# An antibody Fv against a helical face of an Acinetobacter DUF2528 protein

An arginine projects from a helix of this Acinetobacter DUF2528 family protein, one turn from a histidine and flanked by aspartates. The starting antibody Fv lay across that helix. All structures and binding outcomes described here were predicted by computer, not measured.

Target sequence: MSIWWEIDIKTGIVDHDSISWINDNFEVTEDTVFDLSQDLLQINFKNQKIILDVGWYPDLDANGAFRTELIKDNDWENPIISVESKNIGSLKHDIGRAISDRIYE

Starting design: VH: QVQLQQSGPELVKPGASVKMSCKASGYDFTDYSYGWVKQRTGQGLEWIGEIIAEDGVTYYNEKFKDKATLTADKSSNTAYMQLSSLTSEDSAVYFCARLSFYSIKDSLYWGQGTTVTVSS VL: DIELTQSPASLSASVGETVTITCRASGNIDGVLAWYQQKQGKSPQLLVYKASKLADGVPSRFSGSGSGTQYSLKINSLQPEDFGSYYCQHHQLQTPYTFGGGTKLEIK

Computed backbone of the complex, before any changes:
Amino acid sequence: MSIWWEIDIKTGIVDHDSISWINDNFEVTEDTVFDLSQDLLQINFKNQKIILDVGWYPDLDANGAFRTELIKDNDWENPIISVESKNIGSLKHDIGRAISDRIYE
Amino acid sequence: QVQLQQSGPELVKPGASVKMSCKASGYDFTDYSYGWVKQRTGQGLEWIGEIIAEDGVTYYNEKFKDKATLTADKSSNTAYMQLSSLTSEDSAVYFCARLSFYSIKDSLYWGQGTTVTVSS
Amino acid sequence: DIELTQSPASLSASVGETVTITCRASGNIDGVLAWYQQKQGKSPQLLVYKASKLADGVPSRFSGSGSGTQYSLKINSLQPEDFGSYYCQHHQLQTPYTFGGGTKLEIK
Repeated sequence: MSIWWEIDIKTGIVDHDSISWINDNFEVTEDTVFDLSQDLLQINFKNQKIILDVGWYPDLDANGAFRTELIKDNDWENPIISVESKNIGSLKHDIGRAISDRIYE
Repeated sequence: QVQLQQSGPELVKPGASVKMSCKASGYDFTDYSYGWVKQRTGQGLEWIGEIIAEDGVTYYNEKFKDKATLTADKSSNTAYMQLSSLTSEDSAVYFCARLSFYSIKDSLYWGQGTTVTVSS
Repeated sequence: DIELTQSPASLSASVGETVTITCRASGNIDGVLAWYQQKQGKSPQLLVYKASKLADGVPSRFSGSGSGTQYSLKINSLQPEDFGSYYCQHHQLQTPYTFGGGTKLEIK
């Protein structure tokens, strides 16, 4: 298990995970940014029609950011939560709080 | 077991700065974030901001962004808050609190408070 | 930023009475709201989170309710240890946290 998968995803089903390999010491650099893309994590909460989506934007740009979004009813143009973070600690905080605040137990 | 020990009371002059501490014990300091709250005598609670211990990222209430600076030292398991350009309105008790990344219920612990008195 | 308006600001009640404290948000906070109790000279203690969930160890005479912009804390059959101050707080990720102005509950 990756260390940041201590997050309780409740009823979520992981549709895609290209990010859980990252440890707390990961830094985004010109070299490491190649491991980051717009499709890093997607968790589906079917009973609420909510998708948690994480990607790095702009794609492969070391000056980019992780974007964590909650998408309700497939309305990708109007996320109910959209936040950015540049570091793994704050990314874990964003994911954990988005789920804790909006997803049913 | 889980404890947050805040530094002792401060008596300071207007215009000075003060730095207070919030030392964690009984758990892994970097698994949490730390919030700071102001309470003037006989007044309500005001949220100042939060720091994520693992990476040092901060989130401030806009009212306090030019007043407070939050830092965290992983080697000493201590969160800090510095208040600058002190005025009498900064006289208050300041609390730190440990916050969970994913559930406020599971990890909400408060320090005992640090009293700051700004006097001329 | 979202403001929380708490009422009443103060309340006198007798042991055994039931009281209700309200918290109104200036914008929709989707139930991302907590209630705290604070005894004089002490740190706040969590009572309710996510509008209606009781924190561990909180007696069942406390209950929270509400949605959207309007929330309540109800205390049934007041006990002597329930006197103190009560605060609502939202903790929604996209906005700074804020507290309501507080309600001081005093014994009559």

Binder residues are marked HC (heavy chain) or LC (light chain), and unmarked residues belong to the target. Numbering is sequential along each chain. Each step was made on, and compared with, the running best.

## CDR-H2 and CDR-L3 along the helix

Step 1, HC p.Glu50Phe / LC p.Leu93Phe, was predicted to be very harmful. HC Glu50 had hydrogen-bonded to His93, which phenylalanine cannot do, and LC Leu93 had nestled among Val83, Asp94, Arg97 and Ala98, where a ring may be too bulky. The variant could not be placed reliably, so either explanation was tentative.

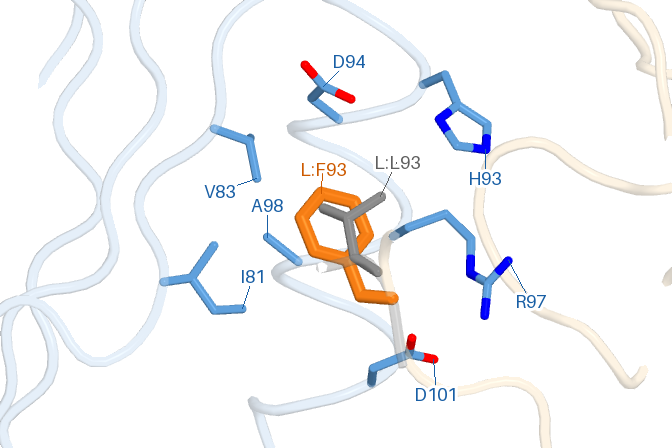
LC p.Leu93Phe near Val83, Asp94 and Arg97, with the old side chain gray, the new one orange and target residues blue. Each close-up shows one of several predicted models, with close polar atoms joined by dashes; only those that persist from model to model count as bonds in the text.

With HC p.Ile52Leu / LC p.Asp30Arg / LC p.His91Asn / LC p.Leu93Asn in step 2, the modelled interaction became much weaker. No dependable complex emerged. LC Asp30 had formed a salt bridge with Arg102, so arginine there probably introduced repulsion. The other replacements altered HC Ile52 against Gly89, Ser90 and His93, the hydrogen bonds of LC His91 to Arg97 and Asp101, and the nonpolar contact at LC 93.

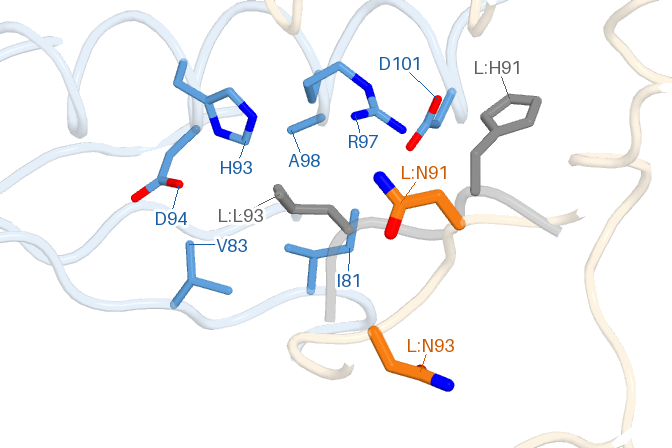
LC p.Leu93Asn / LC p.His91Asn near Val83, Arg97 and Asp101, with the variant laid onto the earlier pose.

Step 3 made HC p.Glu54Leu / HC p.Asp55Thr and weakened the modelled interaction. HC Glu54 had paired with Lys92, while HC Asp55 had hydrogen-bonded to Ser90 and the backbone of Gly89 and Ser90. The binder shifted pose, putting both new residues by Arg102 and Tyr104. Aspartate suits the exposed backbone amides at a helix's start, so losing it may have released the loop. The starting design remained the running best.

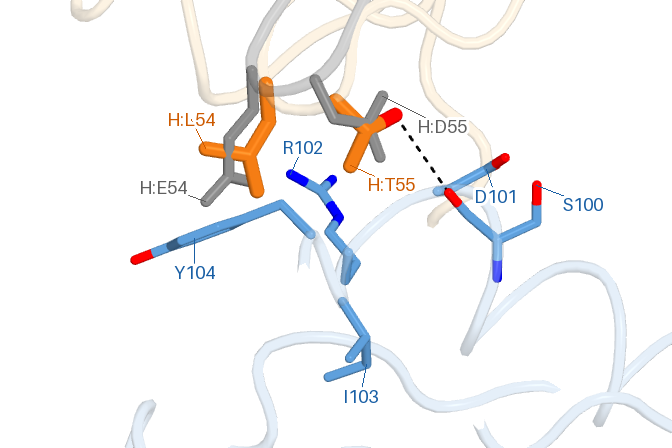
HC p.Asp55Thr / HC p.Glu54Leu near Ser100, Arg102 and Tyr104, with the old binder laid onto the new pose.

## CDR-H1, CDR-L1 and CDR-H3

The pair in step 4, HC p.Ser33Phe / LC p.Asp30Trp, was predicted to do substantial harm. HC Ser33 had only grazed His93, and a ring may have crowded that spot. Tryptophan also removed the charge that had paired LC Asp30 with Arg102. The new placement was too uncertain to read.

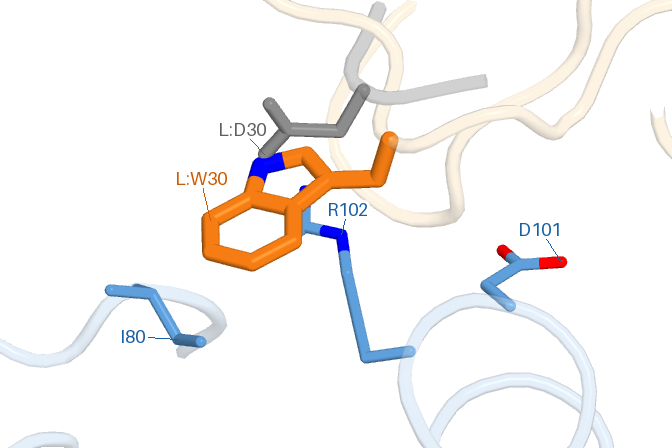
LC p.Asp30Trp beside Asp101 and Arg102.

Step 5 introduced HC p.Phe101Glu / LC p.Val32Arg, and the modelled interaction weakened sharply. HC Phe101 had rested against Lys92 and His93, and LC Val32 against Asp101 and Arg102. Although each new charge had a possible partner nearby, no convincing arrangement formed. These positions may favor nonpolar surface, since burying a charge costs its surrounding water.

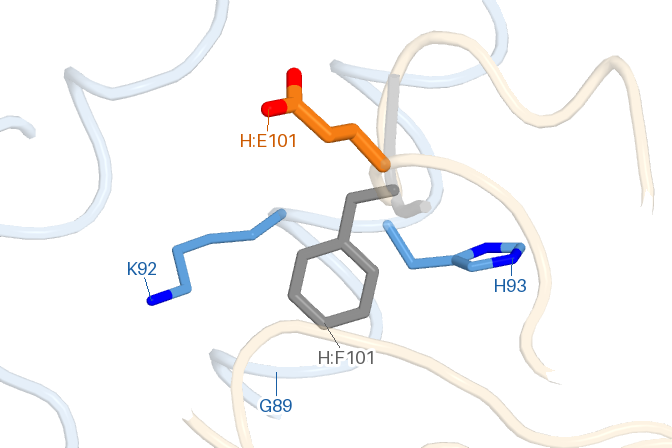
HC p.Phe101Glu near Lys92 and His93, with the variant laid onto the earlier pose.

In step 6, HC p.Phe101Tyr / HC p.Ile104Pro was predicted to be helpful. HC Tyr101 kept the ring against Lys92 and His93 and also leaned on Arg97, although the earlier backbone hydrogen bond to Arg97 was absent from this model. HC Pro104 brushed Asp8, where isoleucine had made no lasting contact, and may have stiffened the loop. LC His91 lost its backbone bond to Arg97, and LC Leu93 lost touch with Ala98. Both replacements entered the running best, their contributions unresolved.

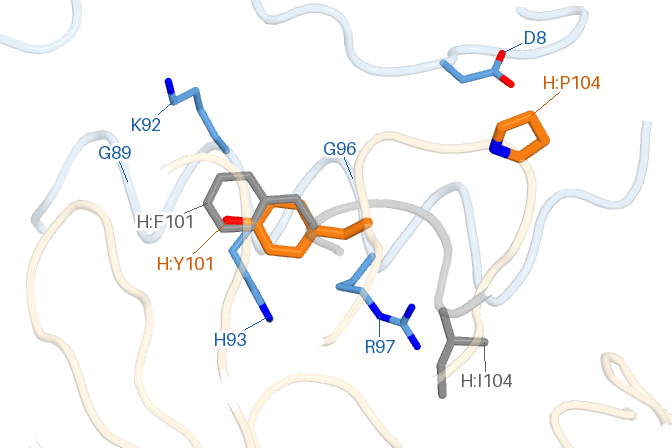
HC p.Phe101Tyr / HC p.Ile104Pro with Asp8, Lys92, His93 and Arg97.

Step 7 combined HC p.Glu54Leu / HC p.Tyr102Phe / LC p.Val32Ile / LC p.His91Ser and strengthened the modelled interaction. HC Leu54 lay against Asp24 and Gly89, giving up the Lys92 salt bridge but relieving a close approach to the like-charged Asp24. The ring at HC 102 moved from Trp5, Glu6 and Ile7 to Ile7 and Lys92. LC Ile32 reached Arg102 as well as Asp101, LC Ser91 kept a hydrogen bond to Arg97, and HC Ile52 gained contact with Gly89. All four were carried forward. Leucine at HC 54 was thus acceptable here, casting suspicion on HC Thr55 in step 3.

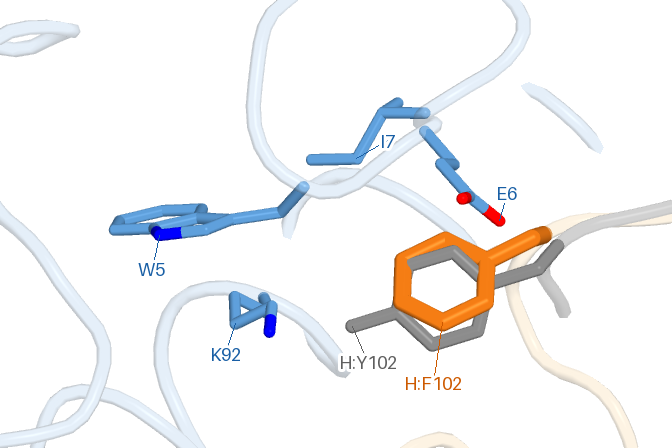
HC p.Tyr102Phe among Trp5, Glu6, Ile7 and Lys92.

After HC p.Asp31Lys / HC p.Leu108His in step 8, the modelled interaction was stronger. Neither new side chain touched the target consistently. HC Asp31 had sat close to Glu6, so removing that repulsion was a plausible cause, while contacts revealed nothing about HC 108. This variant became the running best.

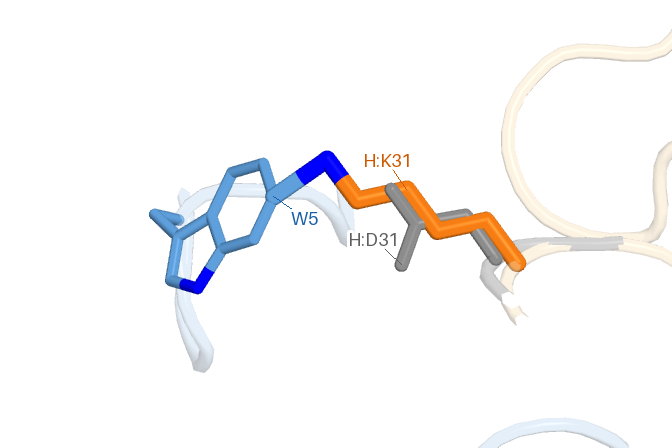
HC p.Asp31Lys near Trp5.

## The loops around His93 and Arg97

Step 9, HC p.Ile52Ser / HC p.Tyr101Gly / LC p.Leu93Ala / LC p.Tyr97Asn, left the modelled interaction far weaker. Every replacement shrank a side chain. HC Ile52, HC Tyr101 and LC Leu93 had together covered the helix from Gly89 to Arg97, with LC Tyr97 just reaching Arg97. Stripping away that surface may explain why the binder found no settled position.

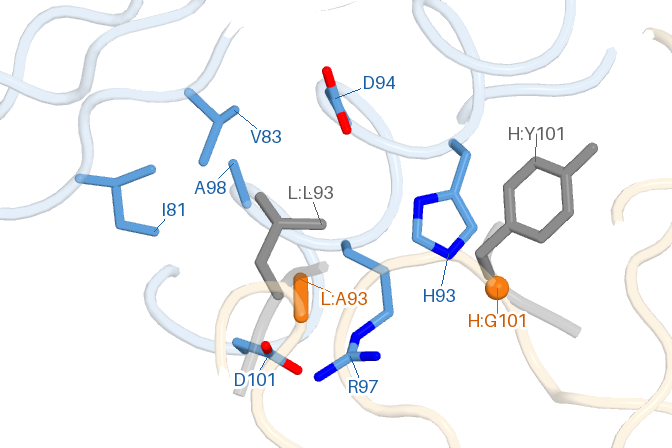
HC p.Tyr101Gly / LC p.Leu93Ala near Val83, His93 and Arg97, with the variant laid onto the earlier pose.

For step 10, HC p.Leu54Lys / HC p.Tyr59Ser / HC p.Tyr101Leu / HC p.Phe102Asn, the prediction was severe harm. The rings at HC 101 and HC 102 had spanned Glu6, Ile7, Lys92, His93 and Arg97, and HC Tyr59 had skimmed the helix. All were lost, while lysine at HC 54 might have been repelled by Lys92. Without a trustworthy complex, these effects could not be separated.

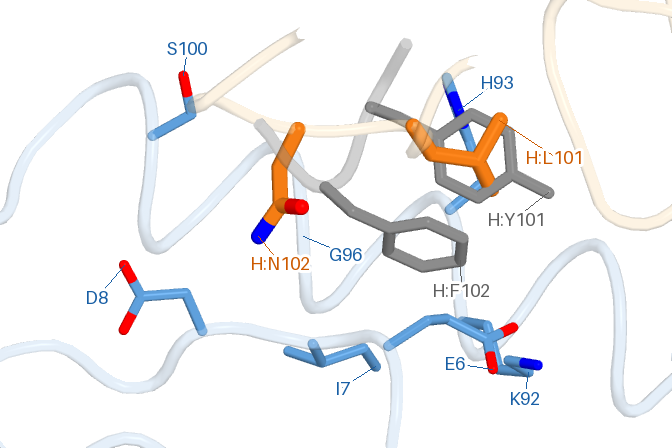
HC p.Phe102Asn / HC p.Tyr101Leu with Glu6, Ile7, Lys92 and His93.

Step 11 brought HC p.Tyr101His / LC p.Ser91Pro and a weaker modelled interaction. HC His101 retained His93 and the backbone hydrogen bond to Arg97 seen in the running best, but no longer rested against Lys92 or Arg97. LC Pro91 bonded to Arg97 through its backbone in place of the serine hydroxyl, and LC Tyr97 gained a bond to Arg97. That apparently did not offset the smaller ring's reduced coverage, though proline may have had its own cost.

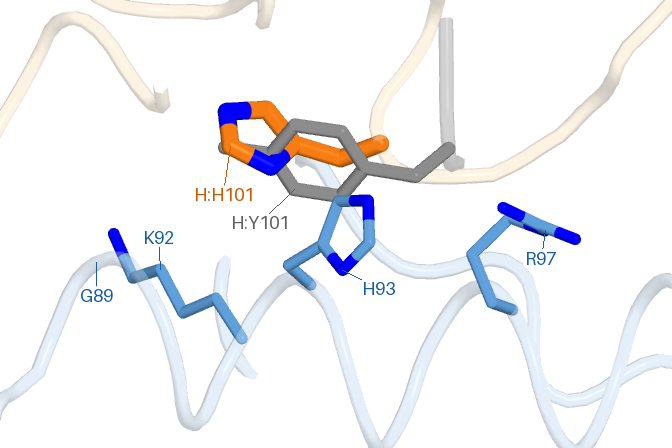
HC p.Tyr101His beside Lys92, His93 and Arg97.

In step 12, HC p.Ile52Val / HC p.Leu54Thr / HC p.Val57Leu / LC p.Ser91Tyr was predicted to be strongly harmful. The HC replacements reshaped the surface that had fitted over Gly89 and Ser90, and tyrosine added bulk where LC Ser91 had bonded to Arg97. A poorer fit at either spot was plausible, but the model yielded no firm placement.

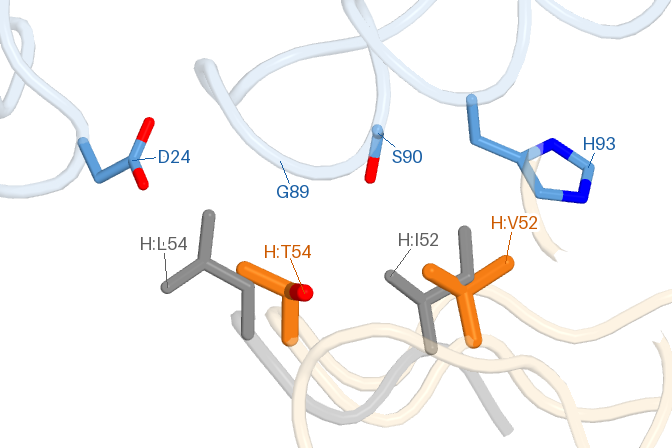
HC p.Ile52Val / HC p.Leu54Thr near Asp24, Gly89, Ser90 and His93.

Step 13 applied HC p.Glu50Asp / HC p.Asp55Leu / HC p.Tyr59His / HC p.Tyr101Phe, greatly weakening the modelled interaction. The new contacts could not be established. Phenylalanine at HC 101 had been accommodated in the starting design, which suggested looking elsewhere. Aspartate at HC 50 may have been too short to reach His93, and leucine could not reproduce the side-chain hydrogen bonds of HC Asp55.

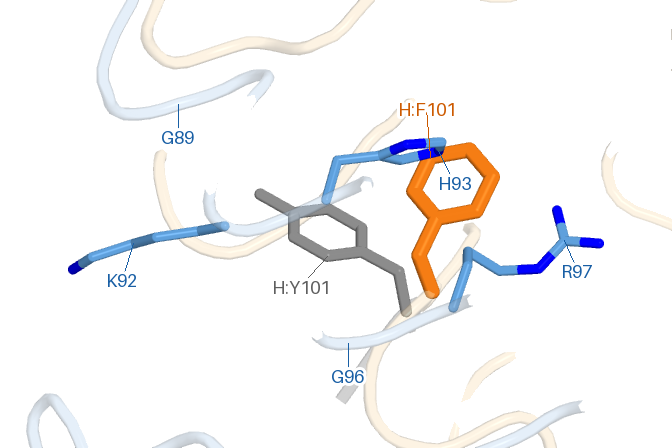
HC p.Tyr101Phe near Lys92, His93 and Arg97, with the variant laid onto the earlier pose.

With HC p.Lys31Leu / HC p.Glu50Gln / HC p.Tyr59Phe / HC p.Tyr101Leu, step 14 was predicted to be very harmful. Again the binder's position was unresolved. Glutamine preserved the length of HC Glu50 but not its charge, possibly loosening the bond to His93, and HC 101 lost its ring. HC Lys31 and HC Tyr59 had made little or no contact, so they seemed less likely causes.

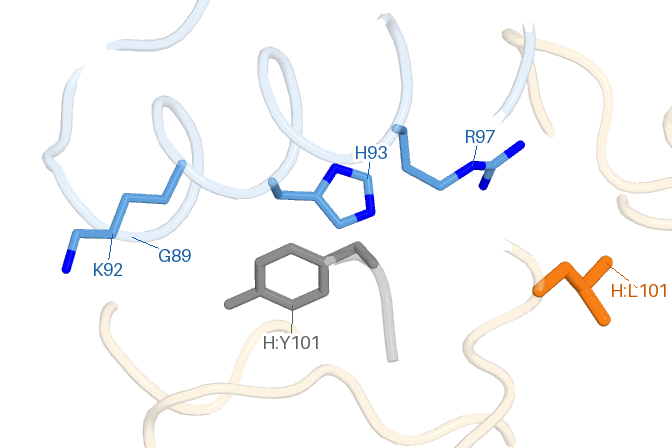
HC p.Tyr101Leu near Lys92, His93 and Arg97, with the variant laid onto the earlier pose.

Step 15, HC p.Phe102Ile / LC p.Ser91Ala / LC p.Leu93Val / LC p.Tyr97Trp, was predicted to be harmless but brought no clear gain. HC Ile102 kept only Glu6, LC Ala91 lost the hydrogen bond to Arg97, and LC Trp97 made no stable contact. However, LC Val93 added Ile81 and Ala98 to its neighbors, HC Val57 reached Asn87, and LC Gln94 settled against Asp94. Gains and losses may have cancelled, and the step 8 design stayed the running best.

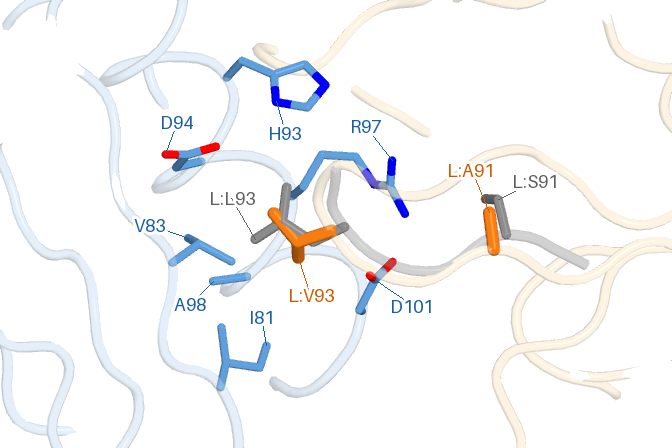
LC p.Leu93Val / LC p.Ser91Ala among Ile81, Val83, Arg97 and Ala98.

## CDR-H2 over Gly89 and Ser90

The modelled interaction became much weaker in step 16, with HC p.Leu54Ala / HC p.Val57Ala. Leucine had covered Asp24 and Gly89, and valine Ser90, whereas the alanines only grazed Gly89 and Ser90. HC Ile52 also lost contact with those two residues, and LC Lys50 lost its bond to the Ile103 backbone, although LC Tyr97 gained one to Arg97. Glycine offers no side chain, so the binder probably had to supply the bulk here.

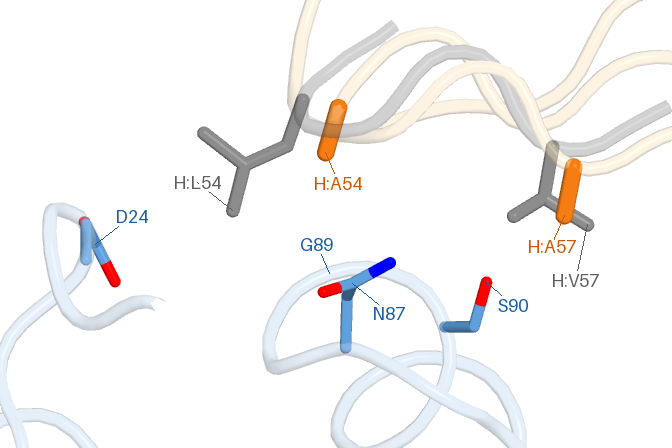
HC p.Leu54Ala / HC p.Val57Ala near Asp24, Gly89 and Ser90.

Step 17 made HC p.Leu54Asn / HC p.Pro104Asn and was predicted to do considerable harm. HC Asn54 hydrogen-bonded to the Gly89 backbone but left Asp24, and HC Asn104 bonded to Glu105 where proline had rested on Ser100. Meanwhile HC Asp55 and HC Ile52 lost their Gly89 bond and contact, respectively, and HC Val57 left Ser90. The new hydrogen bonds seemed to come at the expense of the surrounding fit, and neither replacement was kept.

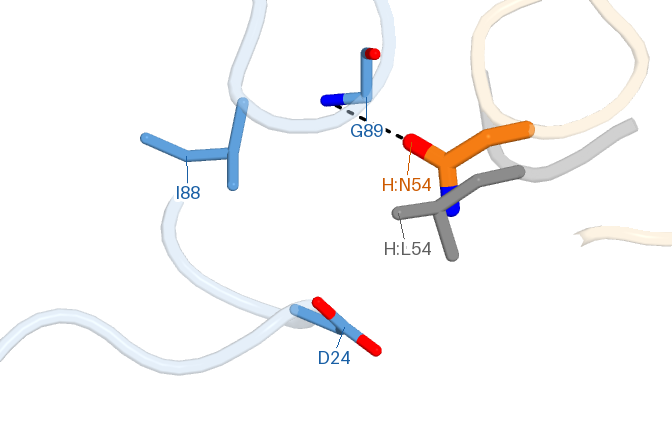
HC p.Leu54Asn beside Asp24, Ile88 and Gly89.

## The whole interface

The overall best was the step 8 design, carrying the replacements of steps 6, 7 and 8. Its modelled interaction was far stronger than that of the start, and its interface was predicted with confidence.

Final design: VH: QVQLQQSGPELVKPGASVKMSCKASGYDFTKYSYGWVKQRTGQGLEWIGEIIALDGVTYYNEKFKDKATLTADKSSNTAYMQLSSLTSEDSAVYFCARLSYFSPKDSHYWGQGTTVTVSS VL: DIELTQSPASLSASVGETVTITCRASGNIDGILAWYQQKQGKSPQLLVYKASKLADGVPSRFSGSGSGTQYSLKINSLQPEDFGSYYCQHSQLQTPYTFGGGTKLEIK

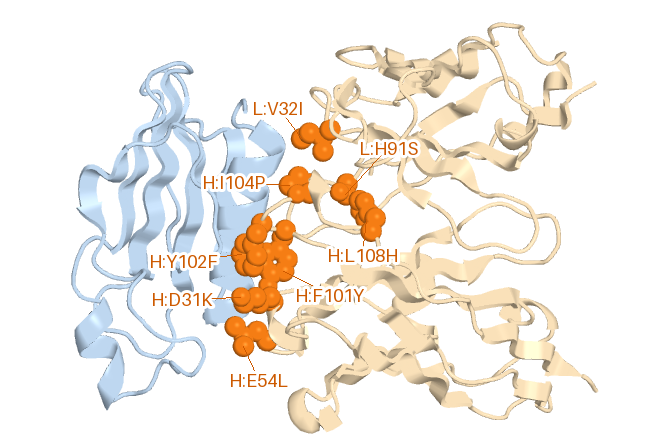
The final complex, with the target pale blue, the binder pale orange and side chains differing from the start shown as orange spheres.

Because replacements always came in groups, preferences at single positions remained inferences. At the start of the helix, the predictions favored HC Asp55 hydrogen-bonding to Gly89 and Ser90, surrounded by nonpolar HC Ile52, HC Leu54 and HC Val57. In the middle, they favored HC Glu50 for His93, a large aromatic ring at HC 101 across Lys92, His93 and Arg97, and a branched nonpolar side chain at LC 93. At the far end, they favored LC Asp30 opposite Arg102 and nonpolar LC Ile32, with proline at HC 104 beside Ser100. HC 102, LC 91 and LC 97 tolerated some variation.

The predictions argued against acidic side chains near Glu6 or Asp24, new charges at HC 101 or LC 32, losing the acids at HC 50, HC 55 or LC 30, and trimming the nonpolar cover over Gly89 and Ser90.